The target is an anti-sigma factor antagonist from Actinomycetota: MKRACDANITLVTADKHLRIDLRTEQDRVVLALHGELDLVGAPLLQSEIESAPVEAAPLIVLDLEDLQFIDSSGLRVILSTHERARERGQGFALTRGSHQVQRLLSIAGVSGHLQILGSPDELLAPGQKG

The starting antibody Fv, with its heavy (HC) and light (LC) chains each numbered sequentially, is: VH: QVQLVQSGAEVKKPGSSVKVSCRASGGTSSNSRISWVRQAPGQGLEWMGGIVPPIDFDHYAQKFQGRVTITADASTSTAYMELSSLRSEDTAVYYCARLEYKVDEEDDTVTVDKEYWGQGTLVTVSS VL: AIRMTQSPSSVSASVGDRVTITCRASQSISSYLAWYQQKPGKAPKLLIYSASTLQSGVPSRFSGSGSGTDFTLTISSLQPEDFATYYCQQYYFLESTFGPGTKVDIK

Predicted starting complex, target first:
Amino acid sequence: MKRACDANITLVTADKHLRIDLRTEQDRVVLALHGELDLVGAPLLQSEIESAPVEAAPLIVLDLEDLQFIDSSGLRVILSTHERARERGQGFALTRGSHQVQRLLSIAGVSGHLQILGSPDELLAPGQKG
Amino acid sequence: QVQLVQSGAEVKKPGSSVKVSCRASGGTSSNSRISWVRQAPGQGLEWMGGIVPPIDFDHYAQKFQGRVTITADASTSTAYMELSSLRSEDTAVYYCARLEYKVDEEDDTVTVDKEYWGQGTLVTVSS
Amino acid sequence: AIRMTQSPSSVSASVGDRVTITCRASQSISSYLAWYQQKPGKAPKLLIYSASTLQSGVPSRFSGSGSGTDFTLTISSLQPEDFATYYCQQYYFLESTFGPGTKVDIK
């Protein structure tokens, strides 16, 4: 695995199921997910979402490109993060991730509501909010 | 053809709980969403929550968060709604509704196919 | 939560009349809107989904239009069997909301 996009801070969790690399930019925070976002990994992501850098950011980006697995536990964290961001006036976006991720969002009936980026650094079009 | 059959009417005391079942008979699709909707006497429809059984994902109206639990058992094609801490204003007919959909294998777009409703279950809460 | 309103609250009309019912959402719901018909003592019946898509088996005199916040259900030529209460429902995201209903009485 080639690692390390790093602008200010890289946070790496040592859990076998999920590793989260966090970086802070002036206009966003990016959480890159590696491994499995399931019953075990979901609380780890939730904890990072509640951290001060993430709460302070004008835009939260979940980078799903290296996510290998997601289930309903992971989906719940993603969707609750979207709702929390909206309530707080923060932007929220995802990178596309795998076919499995996109299928899960489609089955849940929410894929049309989520901002999908081609890369974690993509600029948002004016007026778009998650 | 799907038919939704709900459990029978119930009379409950304030402070108790009720659990209503909704069983799909006939053929069923693996892609479905089930909603619970209630209607108090002489009142409109009120969405309570739902579940997406293929991914076991439940969600609720804010008003009912903490009092309602929705589950599904794929092996019996049955969904359940449990409402706790009952009070007189919970007297209503409780409906389950099932949305069947298809996910396109090539581009993952979702197409709504059919919607079915159960016959309704009257729950009366009285002292 | 997204609030839904409907207008009028009731209408009396004659067979053959054009009946228009409006529904408004407190914020944009794109086209994630359904229309239901309910007769006394019966479960609701889906008429329209995605704002304008007619459900299979629903007569073509029913049509829906709108997007964003303003939506309309139209019955082009009212029939005796159309006596019912009509509800809109938003399903934009996870939480759904019904409108308060519009009662249509046949004169």
């Amino acid at each position: 695995m080639k690692r390390a996009c790093d602008a200010n801070i890289t946070l790496v969790t040592a859990d076998k199921h999920l590793r989260i690399d966090l970086r802070t930019e002036q206009d966003r925070v990016v959480l890159a997910l590696h491994g499995e976002l399931d019953l075990v990994g979901a609380p780890l992501l939730q904890s990072e979402i509640e951290s001060a850098p993430v709460e302070a950011a004008p835009l939260i980006v979940l980078d799903l490109e290296d996510l290998q697995f997601i289930d309903s536990s992971g989906l719940r964290v993603i969707l609750s993060t979207h709702e929390r961001a909206r309530e707080r006036g923060q932007g929220f976006a995802l990178t596309r991730g795998s076919h499995q991720v996109q299928r899960l969002l489609s089955i849940a009936g929410v894929s049309g509501h989520l901002q999908i980026l081609g890369s974690p650094d993509e600029l948002l079009a004016p007026g778009q909010k998650g | 053809q799907v038919q939704l059959v709900q459990s029978g009417a119930e009379v409950k005391k304030p402070g108790s709980s009720v659990k209503v079942s909704c069983r799909a008979s006939g053929g069923t699709s693996s892609n479905s969403r089930i909603s619970w909707v209630r209607q108090a006497p002489g009142q409109g429809l009120e969405w309570m929550g739902g579940i997406v059984p293929p991914i076991d994902f439940d969600h609720y109206a804010q008003k009912f968060q903490g009092r309602v639990t929705i589950t599904a058992d794929a092996s019996t094609s049955t969904a359940y709604m449990e409402l706790s801490s009952l009070r007189s204003e919970d007297t209503a007919v409780y409906y389950c509704a099932r949305l069947e959909y298809k996910v396109d294998e090539e581009d993952d777009t979702v197409t709504v196919d059919k919607e079915y409703w159960g016959q309704g279950t009257l729950v009366t809460v009285s002292s | 939560a997204i609030r839904m309103t409907q207008s009028p609250s009731s209408v009396s009309a004659s067979v053959g009349d054009r009946v228009t019912i409006t529904c408004r959402a407190s914020q944009s719901i794109s086209s994630y809107l359904a229309w239901y018909q309910q007769k006394p003592g019966k479960a609701p019946k889906l008429l329209i989904y995605s704002a304008s898509t007619l459900q299979s088996g629903v007569p073509s005199r029913f049509s829906g239009s709108g997007s964003g916040t303003d939506f309309t259900l139209t019955i082009s030529s009212l029939q005796p069997e159309d006596f019912a209460t009509y509800y809109c429902q938003q399903y934009y995201f996870l939480e759904s909301t019904f409108g308060p209903g519009t009662k249509v009485d046949i004169k």

Every structure and every effect on binding described here comes from computation, not experiment.

Problem: Classify the variant with HC R33L and HC I55L as affinity-enhancing, affinity-reducing or neutral.

Solution: Strongly affinity-reducing, by prediction, so the starting design remains the running best. There, HC Arg33 hydrogen-bonds to the backbone of target Ala108, and HC Ile55 rests against target Leu104 and Ala108. The variant cannot be placed reliably on the target, so its contacts offer no explanation.

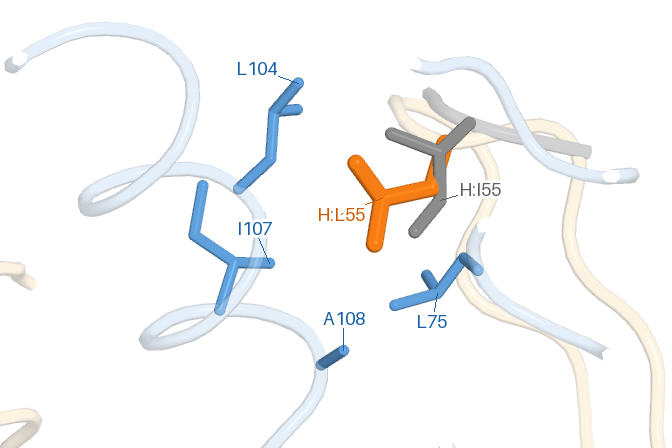
HC I55L near target Leu104 and Ala108, with the old side chain gray, the new one orange and target residues blue. In every panel, a dashed line is a polar contact in that particular model; the discussion ignores those that don't recur across predictions.

Problem: Is binding better after HC N31D and HC V110E, or not?

Solution: Better, yes, as modelled, and both edits carry forward. In CDR-H1, HC Asn31 has no lasting contact, whereas aspartate forms a salt bridge with target Arg103 and touches Ile107. In CDR-H3, HC Val110 lies against target Ser106, which glutamate only grazes. HC Arg33 also trades its backbone bond at target Ala108 for one at Ser106. The new charge pair plausibly helps, though neither edit is tested alone.

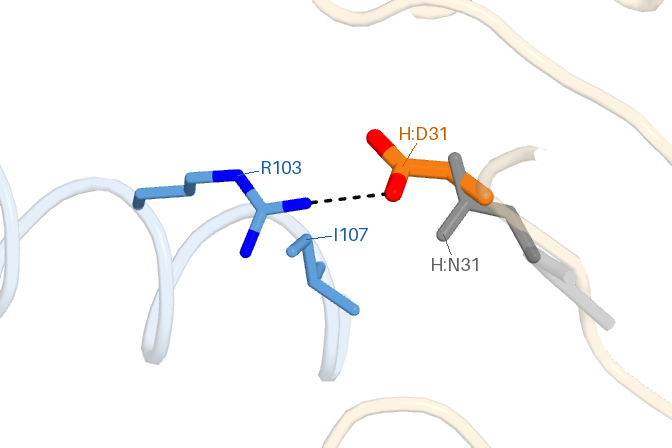
HC N31D beside target Arg103 and Ile107.

Problem: Would HC I55A and HC D58T hurt how this binder sticks to the target?

Solution: Yes, they are predicted to hurt, and both CDR-H2 edits are dropped. Threonine keeps the backbone hydrogen bond from HC Asp58 to target Arg76 but loses the salt bridge. Alanine still touches target Leu104 and adds contact with Asp71 and a backbone bond to Ser72, while HC Asp56 loses its own bond to that serine. The missing charge may outweigh the gains.

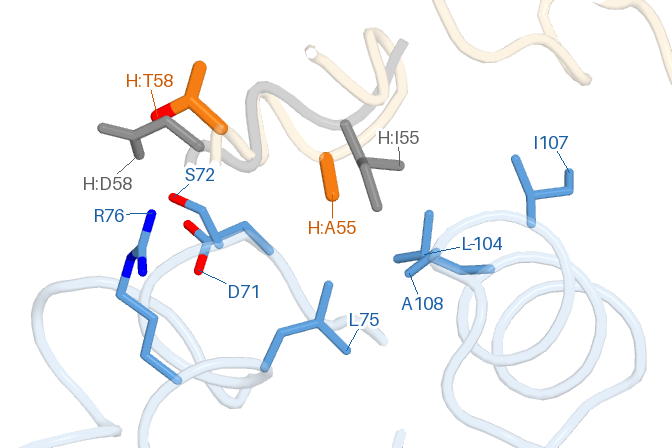
HC I55A and HC D58T with target Asp71, Ser72, Arg76 and Leu104.

Problem: Do HC D108H and LC Y32G enhance affinity, reduce it or leave it unchanged?

Solution: They reduce predicted affinity, and the running best stands. HC Asp108 in CDR-H3 hydrogen-bonds to target Ser106 and Ser111, while histidine merely brushes target Arg96 and Gln102. In CDR-L1, glycine removes the ring that LC Tyr32 lays against target His113, and LC Phe93 loses that histidine too.

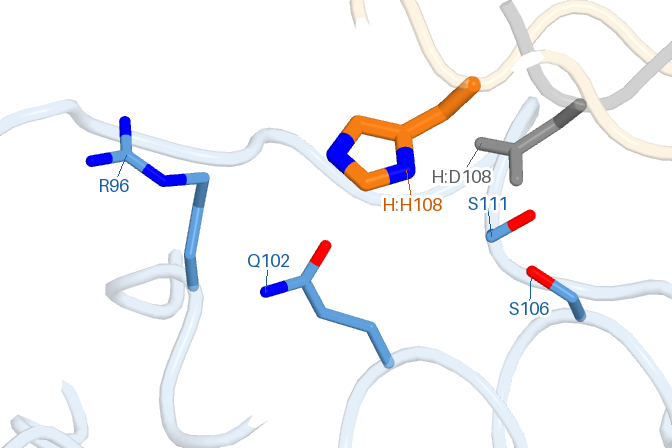
HC D108H among target Arg96, Gln102, Ser106 and Ser111.

Problem: Is binding better after HC D58E and LC F93I, or not?

Solution: No, it is computed to be worse, and neither edit stays. Glutamate preserves the backbone bond and salt bridge to target Arg76. In CDR-L3, isoleucine keeps target His82 and His113 but exchanges Val110 for Leu79. A smaller, nonaromatic side chain may fill this patch less well, although heavy-chain contacts with target Ser72 and Ser106 are also lost.

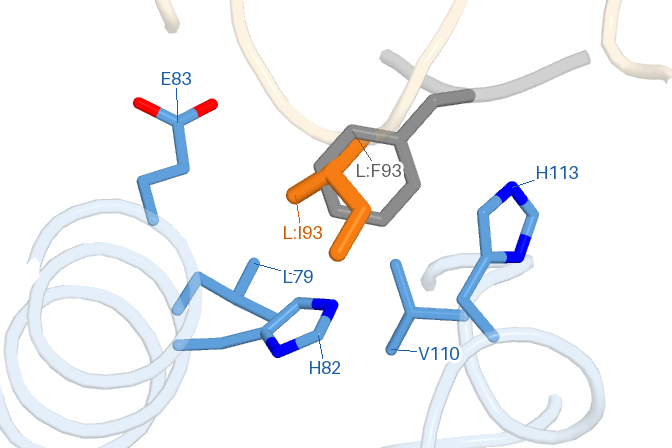
LC F93I with target Leu79, His82, Val110 and His113.

Problem: Would HC D58L and LC Y32K weaken the binder's hold?

Solution: Yes, the predicted damage is large, and both are discarded. No dependable model of the complex emerges. Leucine cannot reproduce the salt bridge from HC Asp58 to target Arg76, and lysine replaces the ring against target His113 with a flexible, charged chain, so either could contribute.

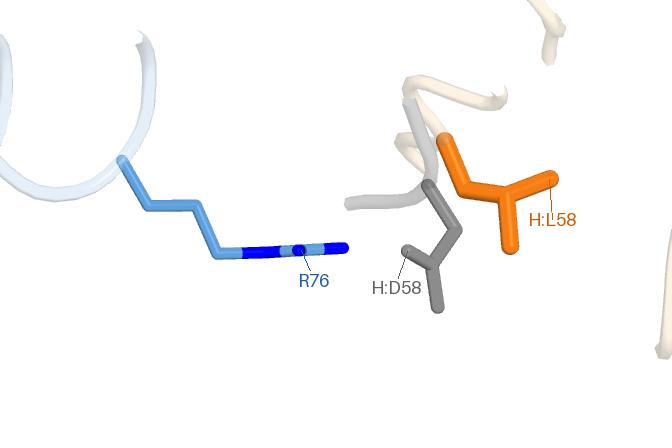
HC D58L beside target Arg76.

Problem: Classify HC R33F with HC D56N as affinity-enhancing, affinity-reducing or neutral.

Solution: Affinity-reducing in the model, so the running best holds. HC Arg33 hydrogen-bonds to the backbone of target Ser106 and Ile107. Phenylalanine has no side-chain donor and hardly reaches that isoleucine. HC Asn56 likewise loses the backbone bond that aspartate makes to target Ser72. These lost polar contacts are a likely cost.

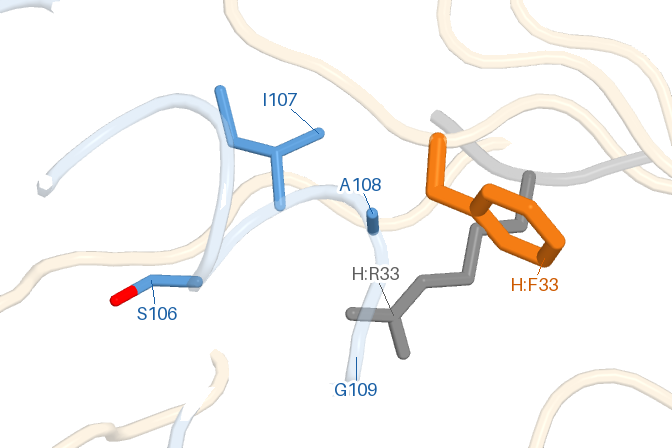
HC R33F near target Ser106, Ile107 and Ala108.

Problem: Does binding improve with HC V52A and LC Y32H, or not?

Solution: It is expected to worsen, and the pair is set aside. HC Val52 in CDR-H2 nestles against target Ile107, which the shorter alanine scarcely meets. LC His32 stays against target His113 and adds a hydrogen bond to it, but that apparently fails to offset the thinner hydrophobic packing.

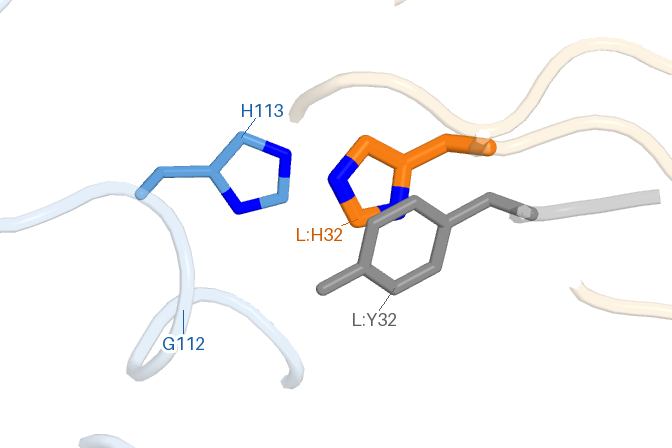
LC Y32H next to target Gly112 and His113.

Problem: Would HC I55L and LC F93I hurt how the binder sticks?

Solution: Yes, they are predicted to hurt badly, and neither is kept. HC Leu55 contacts target Asp71 instead of Leu104, giving up a hydrophobic partner for a charged one. LC Phe93 covers target His82, Val110 and His113, whereas isoleucine here only skims His113. Loosening both patches at once may explain the size of the drop.

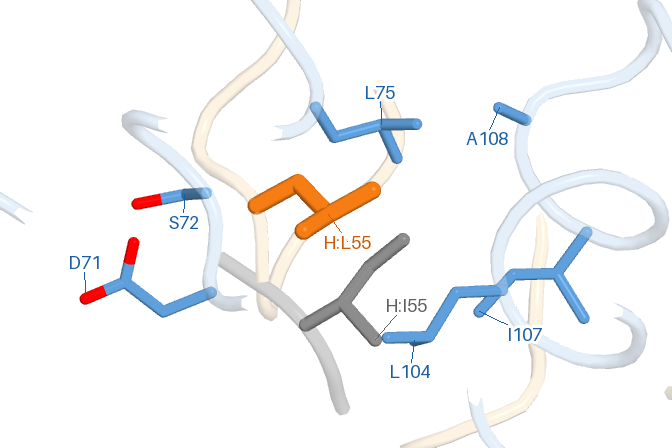
HC I55L with target Asp71, Ser72 and Leu104.

Problem: Is the variant with LC Y32T and LC Y92S affinity-enhancing, affinity-reducing or neutral?

Solution: Affinity-reducing, by computation, so both tyrosines stay. Each lies against target His113. Threonine maintains contact, while LC Ser92 retains only the backbone hydrogen bond, and HC Asp56 loses its bond to target Ser72. Small side chains probably enclose the histidine less well than broad rings do.

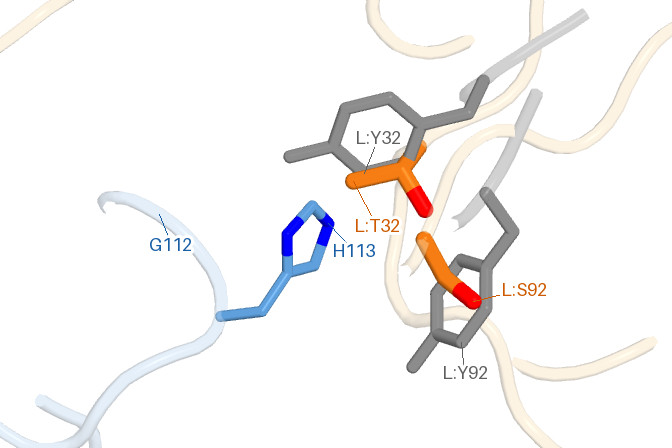
LC Y32T and LC Y92S around target Gly112 and His113.

Problem: Is binding better after HC R33T and HC D108E, or not?

Solution: No, predicted binding is worse, and the running best is unchanged. Threonine touches target Ile107 but lacks arginine's bonds to the target backbone. Glutamate keeps the charge of HC Asp108, yet loses the bonds to target Ser106 and Ser111 and finds no stable partner. Charge alone seems insufficient there.

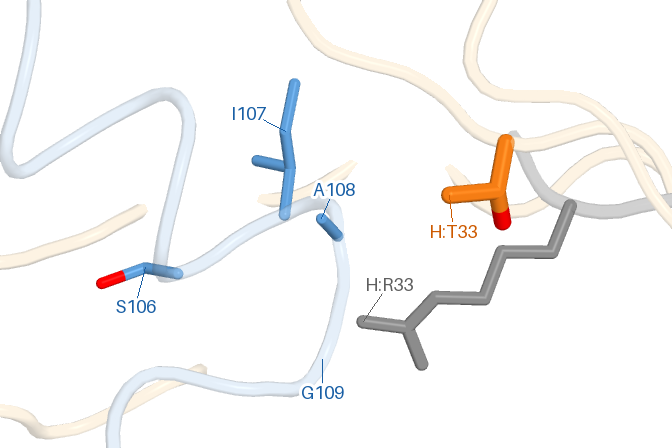
HC R33T near target Ser106 and Ile107.

Problem: Would HC Y101I and LC F93W hurt the binder's grip?

Solution: No, they are actually predicted to help, and both join the running best. LC Trp93 keeps phenylalanine's contacts with target His82, Val110 and His113, extends to Leu79 and Glu83, and hydrogen-bonds to Glu83. In CDR-H3, HC Ile101 gives up tyrosine's packing and hydrogen bond at target Ile107. The larger indole, with its NH donor, plausibly more than repays that loss.

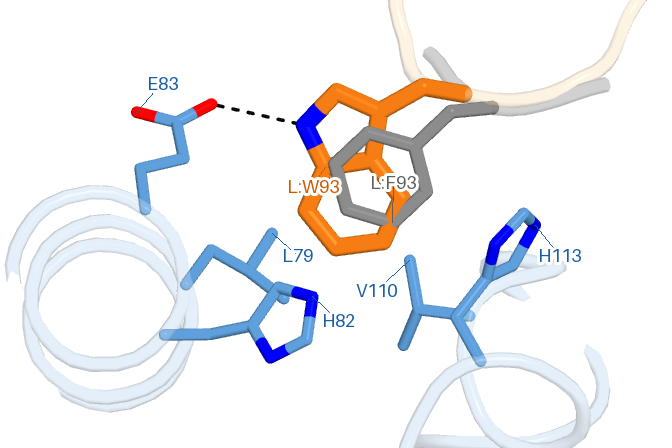
LC F93W among target Leu79, His82, Glu83, Val110 and His113.

Problem: Classify HC F57M with LC Y92H as affinity-enhancing, affinity-reducing or neutral.

Solution: Sharply affinity-reducing, as modelled, and both are dropped. Like HC Phe57 in CDR-H2, methionine contacts target Ser72, Leu75, Arg76 and Leu79. LC His92 still touches and hydrogen-bonds to target His113, though no longer through the backbone. Such similar contacts do not explain so large a loss.

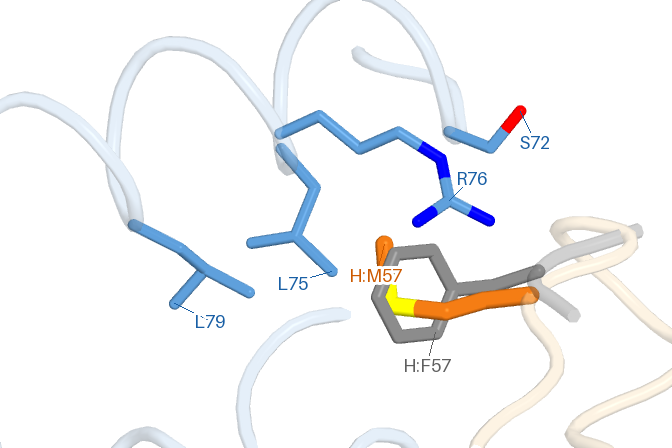
HC F57M alongside target Ser72, Leu75, Arg76 and Leu79.

Problem: Is binding better after HC I55V and HC D108Y, or not?

Solution: Better, yes, by prediction, and both carry forward. Entering this round, HC Asp108 bonds to target Ser111 and touches Gly112. Tyrosine instead lies along target His99, Gln102 and Arg103, with a hydrogen bond to His99 and a backbone bond to Ser106. HC Val55, beta-branched like isoleucine, keeps target Leu104 and adds Asp71. Tyrosine's broad cover of the helix may help, but the edits are not separated.

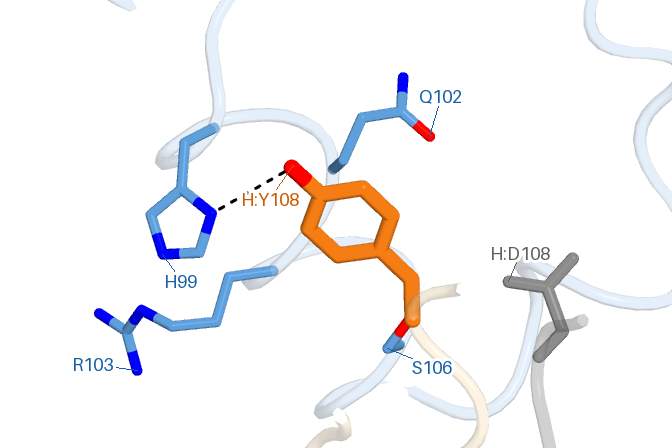
HC D108Y with target His99, Gln102, Arg103 and Ser106, the old binder overlaid on the new pose.

Problem: Would HC F57G and LC Y32L hurt how this binder sticks?

Solution: Yes, a severe loss is predicted, and the running best stands. Glycine strips away the ring spanning target Ser72, Leu75, Arg76 and Leu79, leaving only a glancing touch on Ser72. LC Leu32 still meets target His113, but the binder shifts, breaking the bonds from HC Arg33 to target Ser106 and from LC Tyr92 to target His113. HC Phe57 may therefore help seat the whole interface.

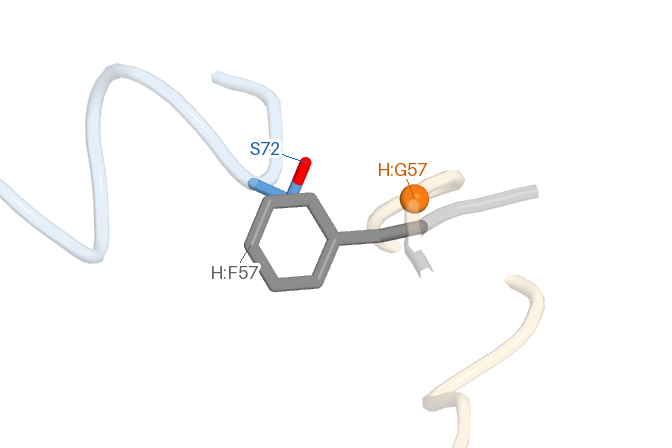
HC F57G near target Ser72, the old binder overlaid on the new pose.

The overall best design, predicted to bind far better than the start, carries HC N31D, I55V, Y101I, D108Y and V110E with LC F93W: VH: QVQLVQSGAEVKKPGSSVKVSCRASGGTSSDSRISWVRQAPGQGLEWMGGIVPPVDFDHYAQKFQGRVTITADASTSTAYMELSSLRSEDTAVYYCARLEIKVDEEDYTETVDKEYWGQGTLVTVSS VL: AIRMTQSPSSVSASVGDRVTITCRASQSISSYLAWYQQKPGKAPKLLIYSASTLQSGVPSRFSGSGSGTDFTLTISSLQPEDFATYYCQQYYWLESTFGPGTKVDIK

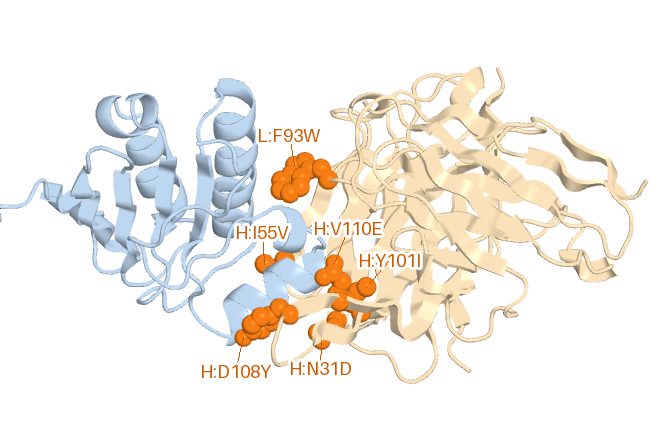
The whole final complex, with the target pale blue, the binder pale orange and side chains that differ from the start as orange spheres.

The predictions favor large aromatic side chains against this target's helices: HC Phe57 over target Leu75 and Leu79, HC Tyr108 along target His99 to Arg103, LC Trp93 by target His82 and Glu83, and LC Tyr32 and Tyr92 around target His113. They also favor beta-branched hydrophobic residues at HC positions 52 and 55, facing target Ile107 and Leu104 respectively. For polar contacts, the preferred arrangement pairs HC Asp31 with target Arg103 and HC Asp58 with target Arg76, while HC Arg33 bonds to the backbone of target Ser106 and Ile107.

The predictions argue against shrinking those rings or HC Val52, replacing HC Arg33 or Asp58, or placing leucine at HC position 55. Even swaps of aspartate for glutamate appear only in variants with weaker predicted binding. Since every round pairs its edits, each preference for a single position remains an inference.